Biochemist: The target is a DUF3168 domain-containing protein from Actinomycetaceae.

Target sequence: MTTSDVAVIKALGGVLGVPVFGEVPGDRPKRFVTVERVAGKCGRIIDKPTFAIQAWAESKAEASKLAQEAADAFNDLPATVAQLGAADVVSIYSFPDPESRSARYQLTANAVFIKNNLPLKGEEDG

Starting minibinder sequence: SEEERKALRKMFLEFLDRLEKGDLKDEEMREMMKKFGMTEEQVKEFQELLKKLDPEKIKKVVEKMKNQNPSIPVGLLMLKMIIQMKELNQ

This is the structural model for those sequences.
Amino acid sequence: MTTSDVAVIKALGGVLGVPVFGEVPGDRPKRFVTVERVAGKCGRIIDKPTFAIQAWAESKAEASKLAQEAADAFNDLPATVAQLGAADVVSIYSFPDPESRSARYQLTANAVFIKNNLPLKGEEDG
Amino acid sequence: SEEERKALRKMFLEFLDRLEKGDLKDEEMREMMKKFGMTEEQVKEFQELLKKLDPEKIKKVVEKMKNQNPSIPVGLLMLKMIIQMKELNQ
């Protein structure tokens, strides 16, 4: 069973043209995205996470563009990620890193994640 | 089995078509949803959601479910549909 943050990182990594991480890496690429769970109720079957998704780039314009691409990709994830029932980016805003010169935009994003697969008759083996 | 999976998928596609047309009786809907792995609570919740949604919203959700990867298990597709209908009802 995968967690919602891992599923989102993997799925976004498959569609965005930049690396996607669960935290800011020690060796920072020029352009990358991070996904961190910051809130949300986690039930036994349904997980409702809120993510902070950060788009990092070398300029404000590049970070803003990457943030828009990440938002579009996140909103589309339920079409392709089996365990993701809903996804909605609720805000996008400039969030510059005070310690570095890297430009950064942040998304606040909600999802509804199905933690357990329901067994189907005739599909228990697959 | 592969034949059971195909039969269940055909039943789900029939469920979607009949749902869009509004020609599913409550008891028939309950029996089909139970075969998809839904609980009685989920069936009642779904039936209540359907009373609150207009036909265009139902059609939109049905179209989204028809466009899902065909390898996704029907029980998971049914849960995704319930989640989508909840989102539209809020």

Structural biologist: Every structure and outcome here is a computer prediction, with no laboratory measurement behind it.

Biochemist: The first variant is L8M/Q84L. Binder L8 grazes target K121, while Q84, in the binder's fifth helix, hydrogen-bonds to the backbone of target G85. Does the pair reduce predicted binding?

Structural biologist: Yes, it does, and no reliable bound arrangement emerges. Leucine's side chain cannot make that hydrogen bond, a plausible cause, though L8M may contribute. The starting design remains the parent.

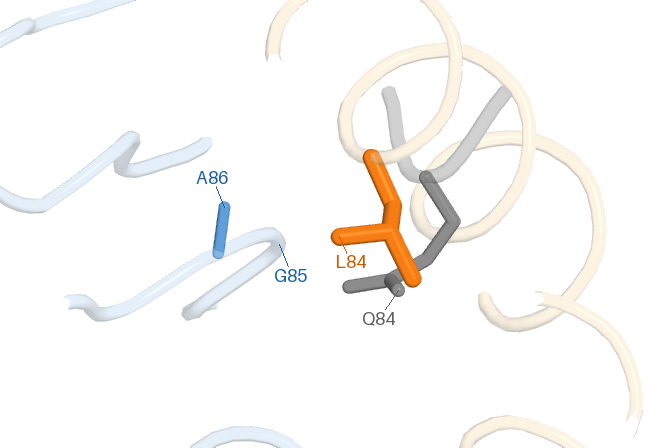
Q84L beside target G85 and A86, with the old side chain gray, the new one orange and target residues blue. Each close-up shows one of several predicted models, with close polar atoms joined by dashes; some don't hold up in repeat predictions, and the text doesn't count them.

Biochemist: In Q68W/L79Q, the binder's loop residue Q68 hydrogen-bonds to the backbone of target P78, and its helical L79 rests against target I114 and L118. Is the interaction likely to be reinforced?

Structural biologist: Yes, greatly, by prediction, and this becomes the parent. W68 lies against target P78 and A79, while Q79 keeps only I114. The binder shifts, so its N69 gains a backbone-to-backbone hydrogen bond with target A79 and its K80 settles against target G85. A broad ring probably suits the nonpolar proline and alanine, but this variant cannot separate the two mutations.

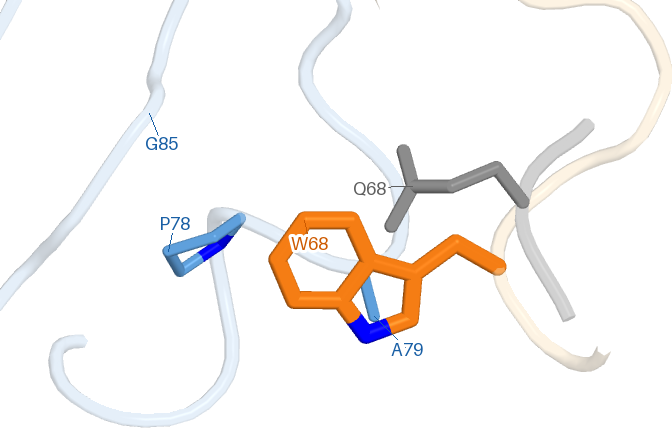
Q68W with target P78, A79 and G85.

Biochemist: Binder I83, in the fifth helix, sits against target G85, V112 and I114. Any binding penalty from I83V?

Structural biologist: None predicted, and no bonus either, so the parent stays. Valine keeps G85 and V112 but misses I114, and binder E87 loses touch with target A86. A smaller branched hydrophobe apparently covers enough of this patch.

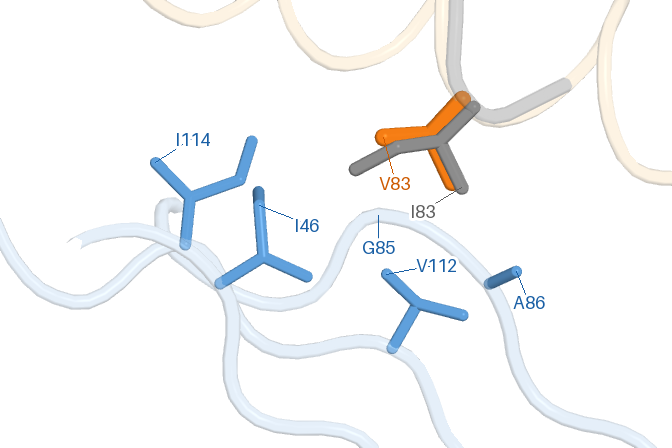
I83V with target G85, V112 and I114.

Biochemist: Binder S1 brushes target E123, and I72, in a binder loop, leans on target A82. Would S1M/I72W help or hurt?

Structural biologist: Hurt, severely, in the prediction, which finds no dependable placement for the binder. Tryptophan may fit poorly where isoleucine sat, although S1M isn't tested alone.

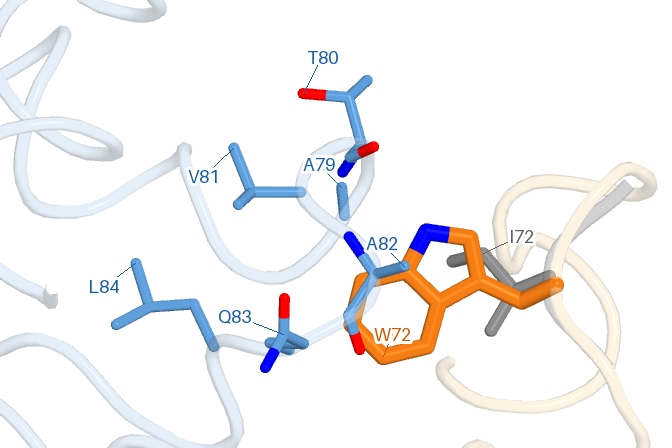
I72W overlaid on the parent's pose, near target T80, V81 and A82.

Biochemist: I72Y/I83F puts aromatic rings in place of the binder isoleucines touching target A82 and the G85, V112 and I114 patch. Does that reduce predicted binding?

Structural biologist: Yes, sharply, and the docking becomes uncertain. Flat, rigid rings may not fit surfaces that accommodate isoleucine, but either mutation could be responsible.

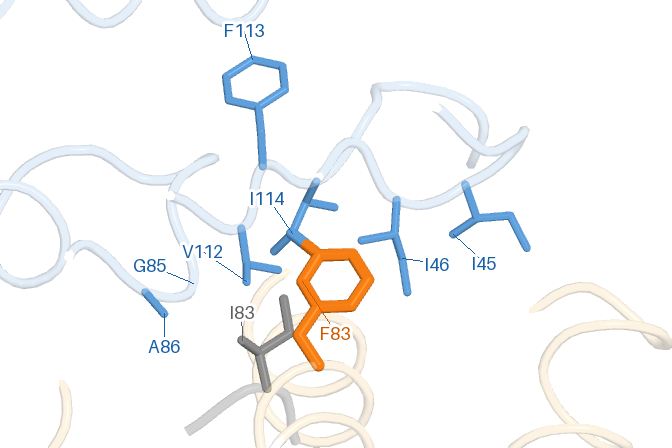
I83F with target G85, V112 and I114.

Biochemist: L13, in the binder's first helix, has no consistent contact with the target. Is L13M likely to reinforce the interaction?

Structural biologist: No, it's likely left as is. Methionine makes no lasting contact either, as you might expect of a mild swap outside the interface. It isn't carried forward.

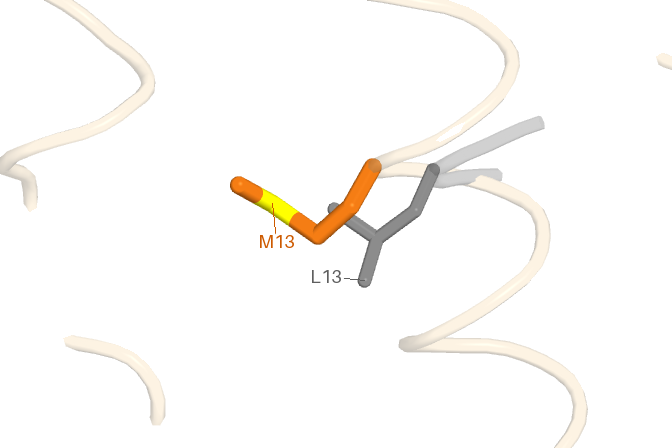
L13M, with no target residue near enough to be drawn.

Biochemist: Binder K80, in the fifth helix, hydrogen-bonds to the backbone of target P78, V81, A82 and L84, and rests against G85. Any penalty from K80R?

Structural biologist: Yes, a heavy predicted penalty, with no trustworthy complex. Lysine's compact ammonium group probably nests among backbone carbonyls where the target's helix gives way to a loop. Arginine keeps the charge, but its wide, flat tip presents hydrogen bond donors in a different geometry.

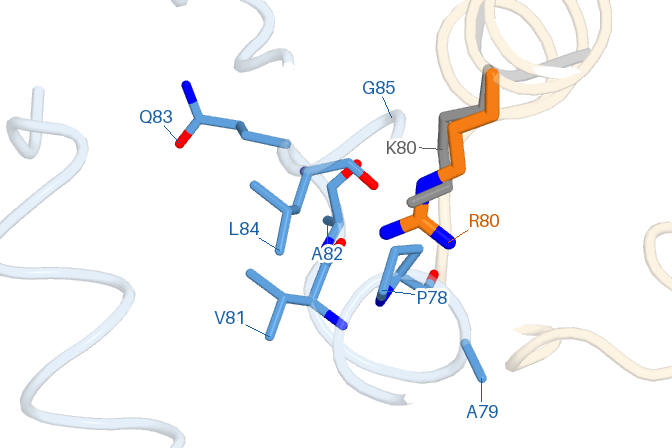
K80R overlaid on the parent's pose, with target P78, V81, A82 and L84.

Biochemist: Further along that helix, binder E87 lies against target A86. Would E87D help or hurt?

Structural biologist: It's predicted to hurt. Aspartate, a carbon shorter, only skims A86. Reach may matter, though I83V loses that contact without cost, so aspartate's poorer helix-forming tendency could also play a part.

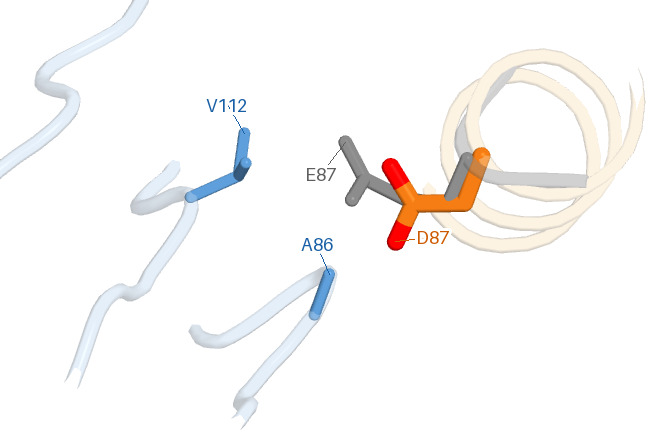
E87D with target A86 and V112.

Biochemist: At the binder's N-terminus, S1 brushes target E123, and E4 brushes E123 and D125. Does S1K/E4Q reduce binding?

Structural biologist: No, predicted binding holds, and the parent is unchanged. Neither new residue keeps a regular contact. A more positive charge might seem to suit the target's acidic tail, but that tail is probably too mobile to offer a grip.

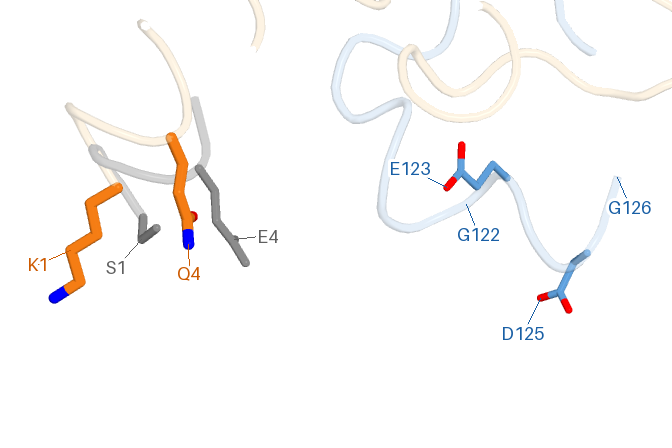
S1K/E4Q near target E123 and D125.

Biochemist: Binder I72 touches target A82, and L76, in the fifth helix, touches A82 and I114. Is I72V/L76T likely to reinforce the interaction?

Structural biologist: No, it's likely undermined badly, with no convincing binding mode left. Both side chains shrink and threonine adds polarity, which could strip hydrophobic cover from A82 and I114. Their separate shares are unknown.

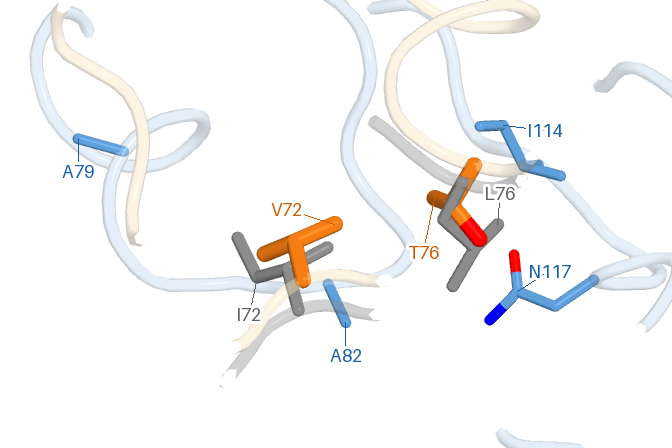
I72V/L76T with target A82 and I114.

Biochemist: I72L alone replaces the binder residue on target A82 with its isomer. Any penalty?

Structural biologist: Yes, a large one is predicted. Leucine still reaches A82, but the binder moves and its E87 leaves target A86. Those contacts don't explain so big a drop. I infer that isoleucine's exact shape matters, which also fits the paired variants carrying tryptophan, tyrosine or valine here.

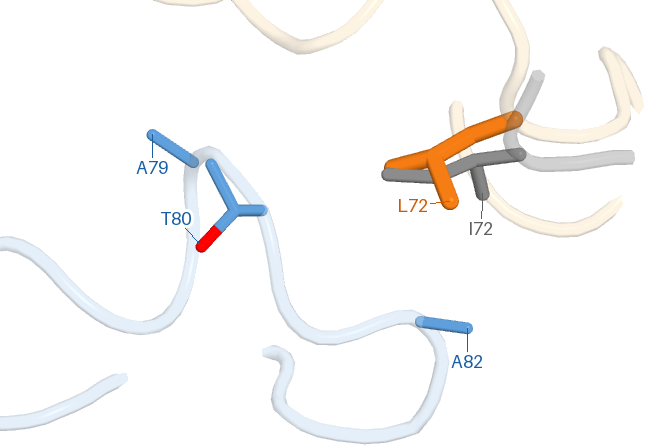
I72L with target A79, T80 and A82.

Biochemist: K80R/E87D changes both the binder lysine bonded to the target backbone from P78 to L84 and the glutamate on target A86. Help or hurt?

Structural biologist: Hurt, greatly, by prediction, and the binder finds no settled position. Each mutation is unfavorable alone, and K80R is probably enough to account for this.

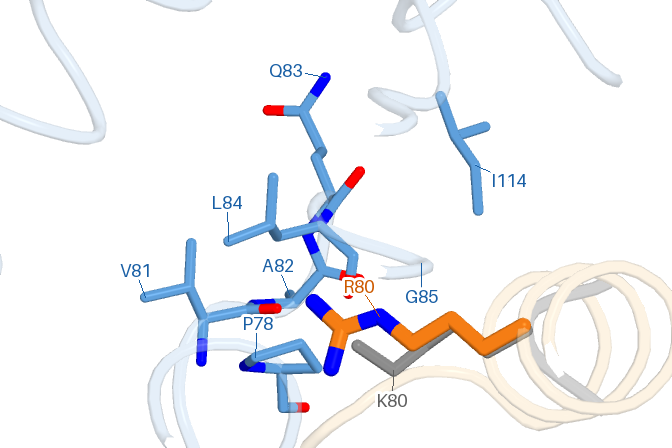
K80R overlaid on the parent's pose, near target P78, A82, L84 and G85.

Biochemist: Binder W68 covers target P78 and A79, while I83 meets G85, V112 and I114. Does W68Q/I83Y reduce predicted binding?

Structural biologist: Yes, steeply, leaving no credible complex. Restoring glutamine removes the ring from P78, while tyrosine may crowd the patch at V112. Both variants with an aromatic residue at binder position 83 fare poorly, but each carries another mutation.

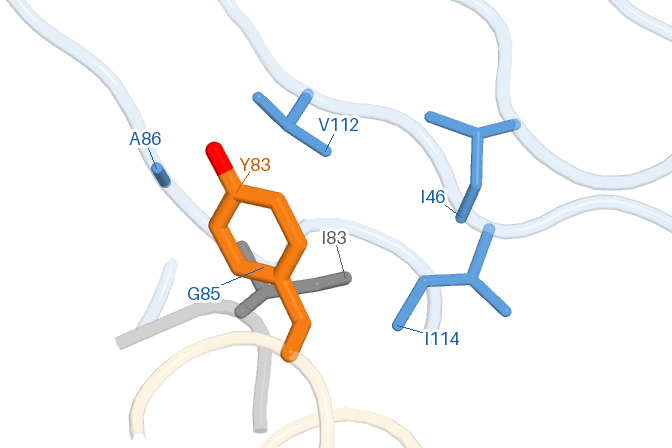
I83Y with target G85, V112 and I114.

Biochemist: K80M puts an uncharged chain of similar length where the binder's lysine bonds to target P78, V81, A82 and L84. Is the interaction likely to be reinforced?

Structural biologist: No, likely undermined, and by a lot. The binder can't be placed with confidence. Methionine's side chain donates no hydrogen bonds, so together with K80R this suggests the site needs both lysine's donor group and its shape.

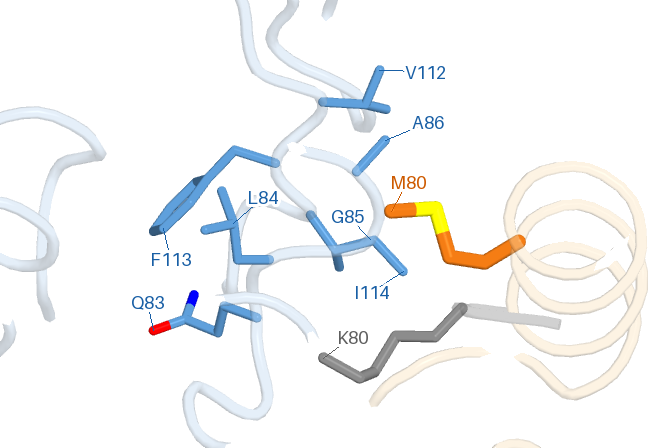
K80M with target L84, G85 and I114.

Biochemist: Any penalty from W68M, replacing the binder ring that lies on target P78 and A79?

Structural biologist: Yes, a predicted penalty. Methionine retains A79 but loses P78. Aromatic rings often stack well on proline, so this single mutation suggests that tryptophan contributes more than hydrophobicity.

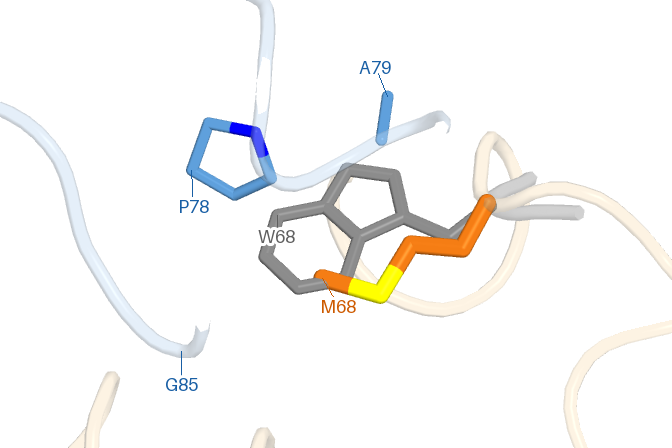
W68M with target P78 and A79.

Biochemist: Next door in the binder loop, N69 makes a backbone-to-backbone hydrogen bond with target A79. Would N69D help or hurt?

Structural biologist: It's predicted to help, and this becomes the parent. D69 keeps the same backbone bond, so the contacts don't explain the gain. Aspartate might steady the loop's conformation, but that is conjecture.

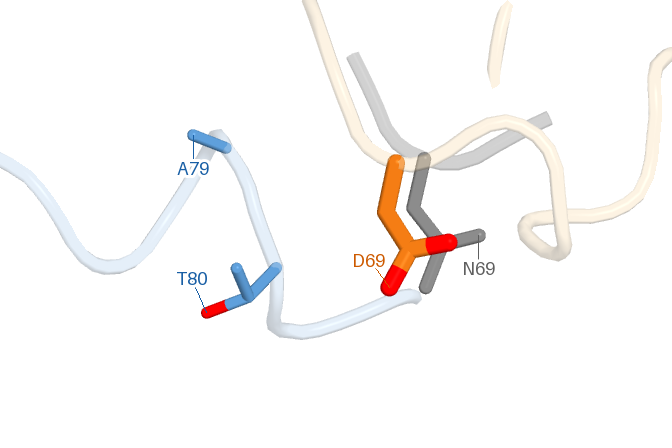
N69D with target A79 and T80.

Biochemist: Does D69W, at that same binder position bonded to target A79, reduce predicted binding?

Structural biologist: Yes, by a wide margin. The backbone bond survives and tryptophan reaches target T80, but binder I72 loses the contact it has with T80 in the parent. The ring may displace a more useful neighbor, so an added contact needn't be a gain.

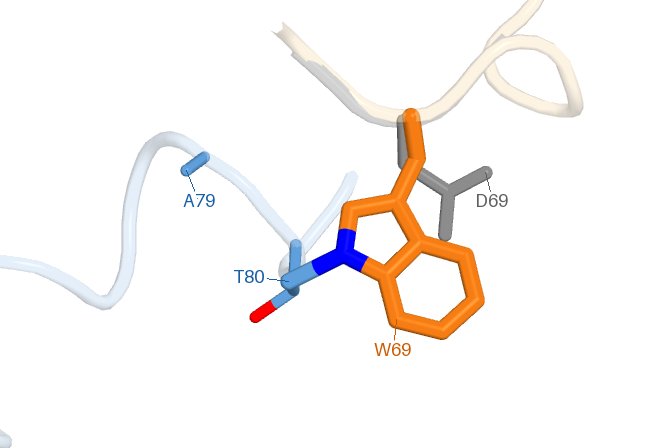
D69W with target A79 and T80.

Biochemist: Binder Q84 hydrogen-bonds to the backbone of target G85, and E87 rests on A86. Is Q84M/E87R likely to reinforce the interaction?

Structural biologist: No, likely undermined severely, with no clear docking. Methionine, like leucine earlier, cannot supply glutamine's hydrogen bond, while arginine reverses the charge at binder position 87. Either could be the cause.

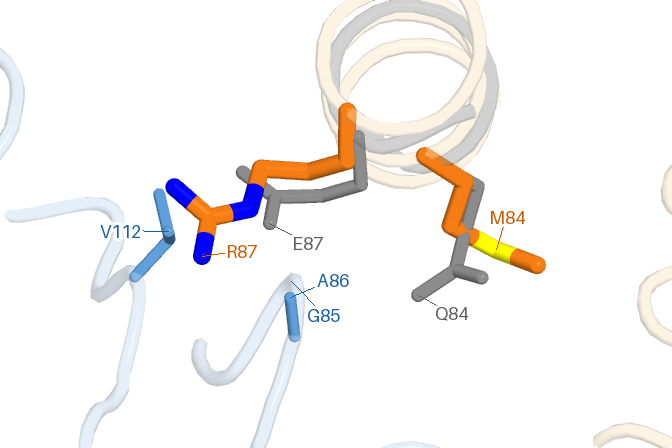
Q84M/E87R overlaid on the parent's pose, with target G85, A86 and V112.

Biochemist: W68V/E87K alters the binder ring on target P78 and A79 along with the glutamate on target A86. Any penalty?

Structural biologist: Yes, a large predicted penalty, and the bound position is unresolved. Valine is probably too small to cover the proline, and lysine again reverses the charge at position 87. Their effects can't be separated.

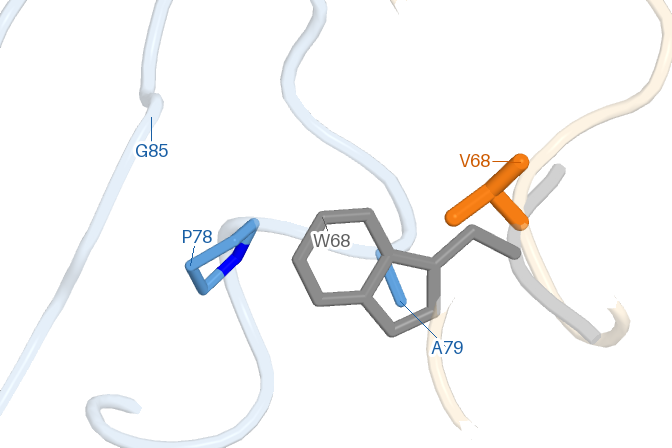
W68V with target P78 and A79.

Biochemist: Which design comes out best overall?

Structural biologist: The one carrying Q68W/N69D/L79Q. It has a confidently modelled interface and is predicted to bind far better than the starting design.

Its sequence: SEEERKALRKMFLEFLDRLEKGDLKDEEMREMMKKFGMTEEQVKEFQELLKKLDPEKIKKVVEKMKNWDPSIPVGLLMQKMIIQMKELNQ

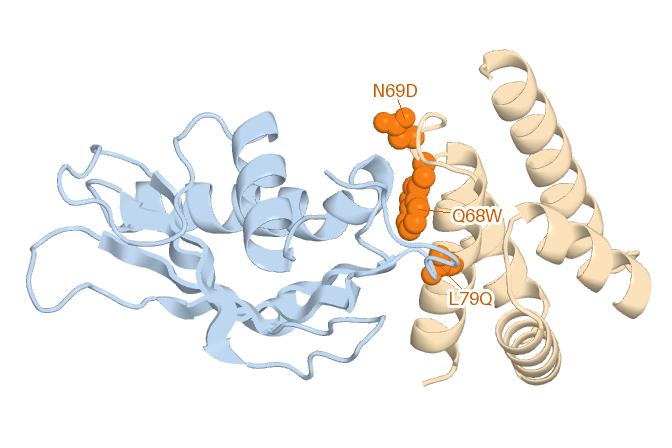
The final complex, with the target pale blue, the binder pale orange and side chains that differ from the start as orange spheres.

Biochemist: So what does this target want from a binder?

Structural biologist: The predictions favor a loop and helix that combine close nonpolar fit with hydrogen bonds to the target's backbone. In the binder loop, they favor tryptophan at 68 over target P78 and A79, aspartate at 69 with its backbone bonded to A79, and isoleucine at 72 against T80 and A82.

In the helix, they favor lysine at 80, bonding to the backbone of target P78, V81, A82 and L84. Position 83 suits isoleucine or valine against target G85 and V112, and 87 does better with glutamate than aspartate beside A86. Less certainly, since they change only in pairs, binder L76 and Q79 against target I114, and binder Q84 bonded to target G85, are worth keeping.

The predictions argue against replacing K80 or I72, even with close relatives, and against shrinking W68 or putting a bulky ring at 69. Aromatics at 83, nonpolar residues at 84 and positive charges at 87 are suspect on paired evidence alone. Changes near the binder's N-terminus show no sign of offering a gain.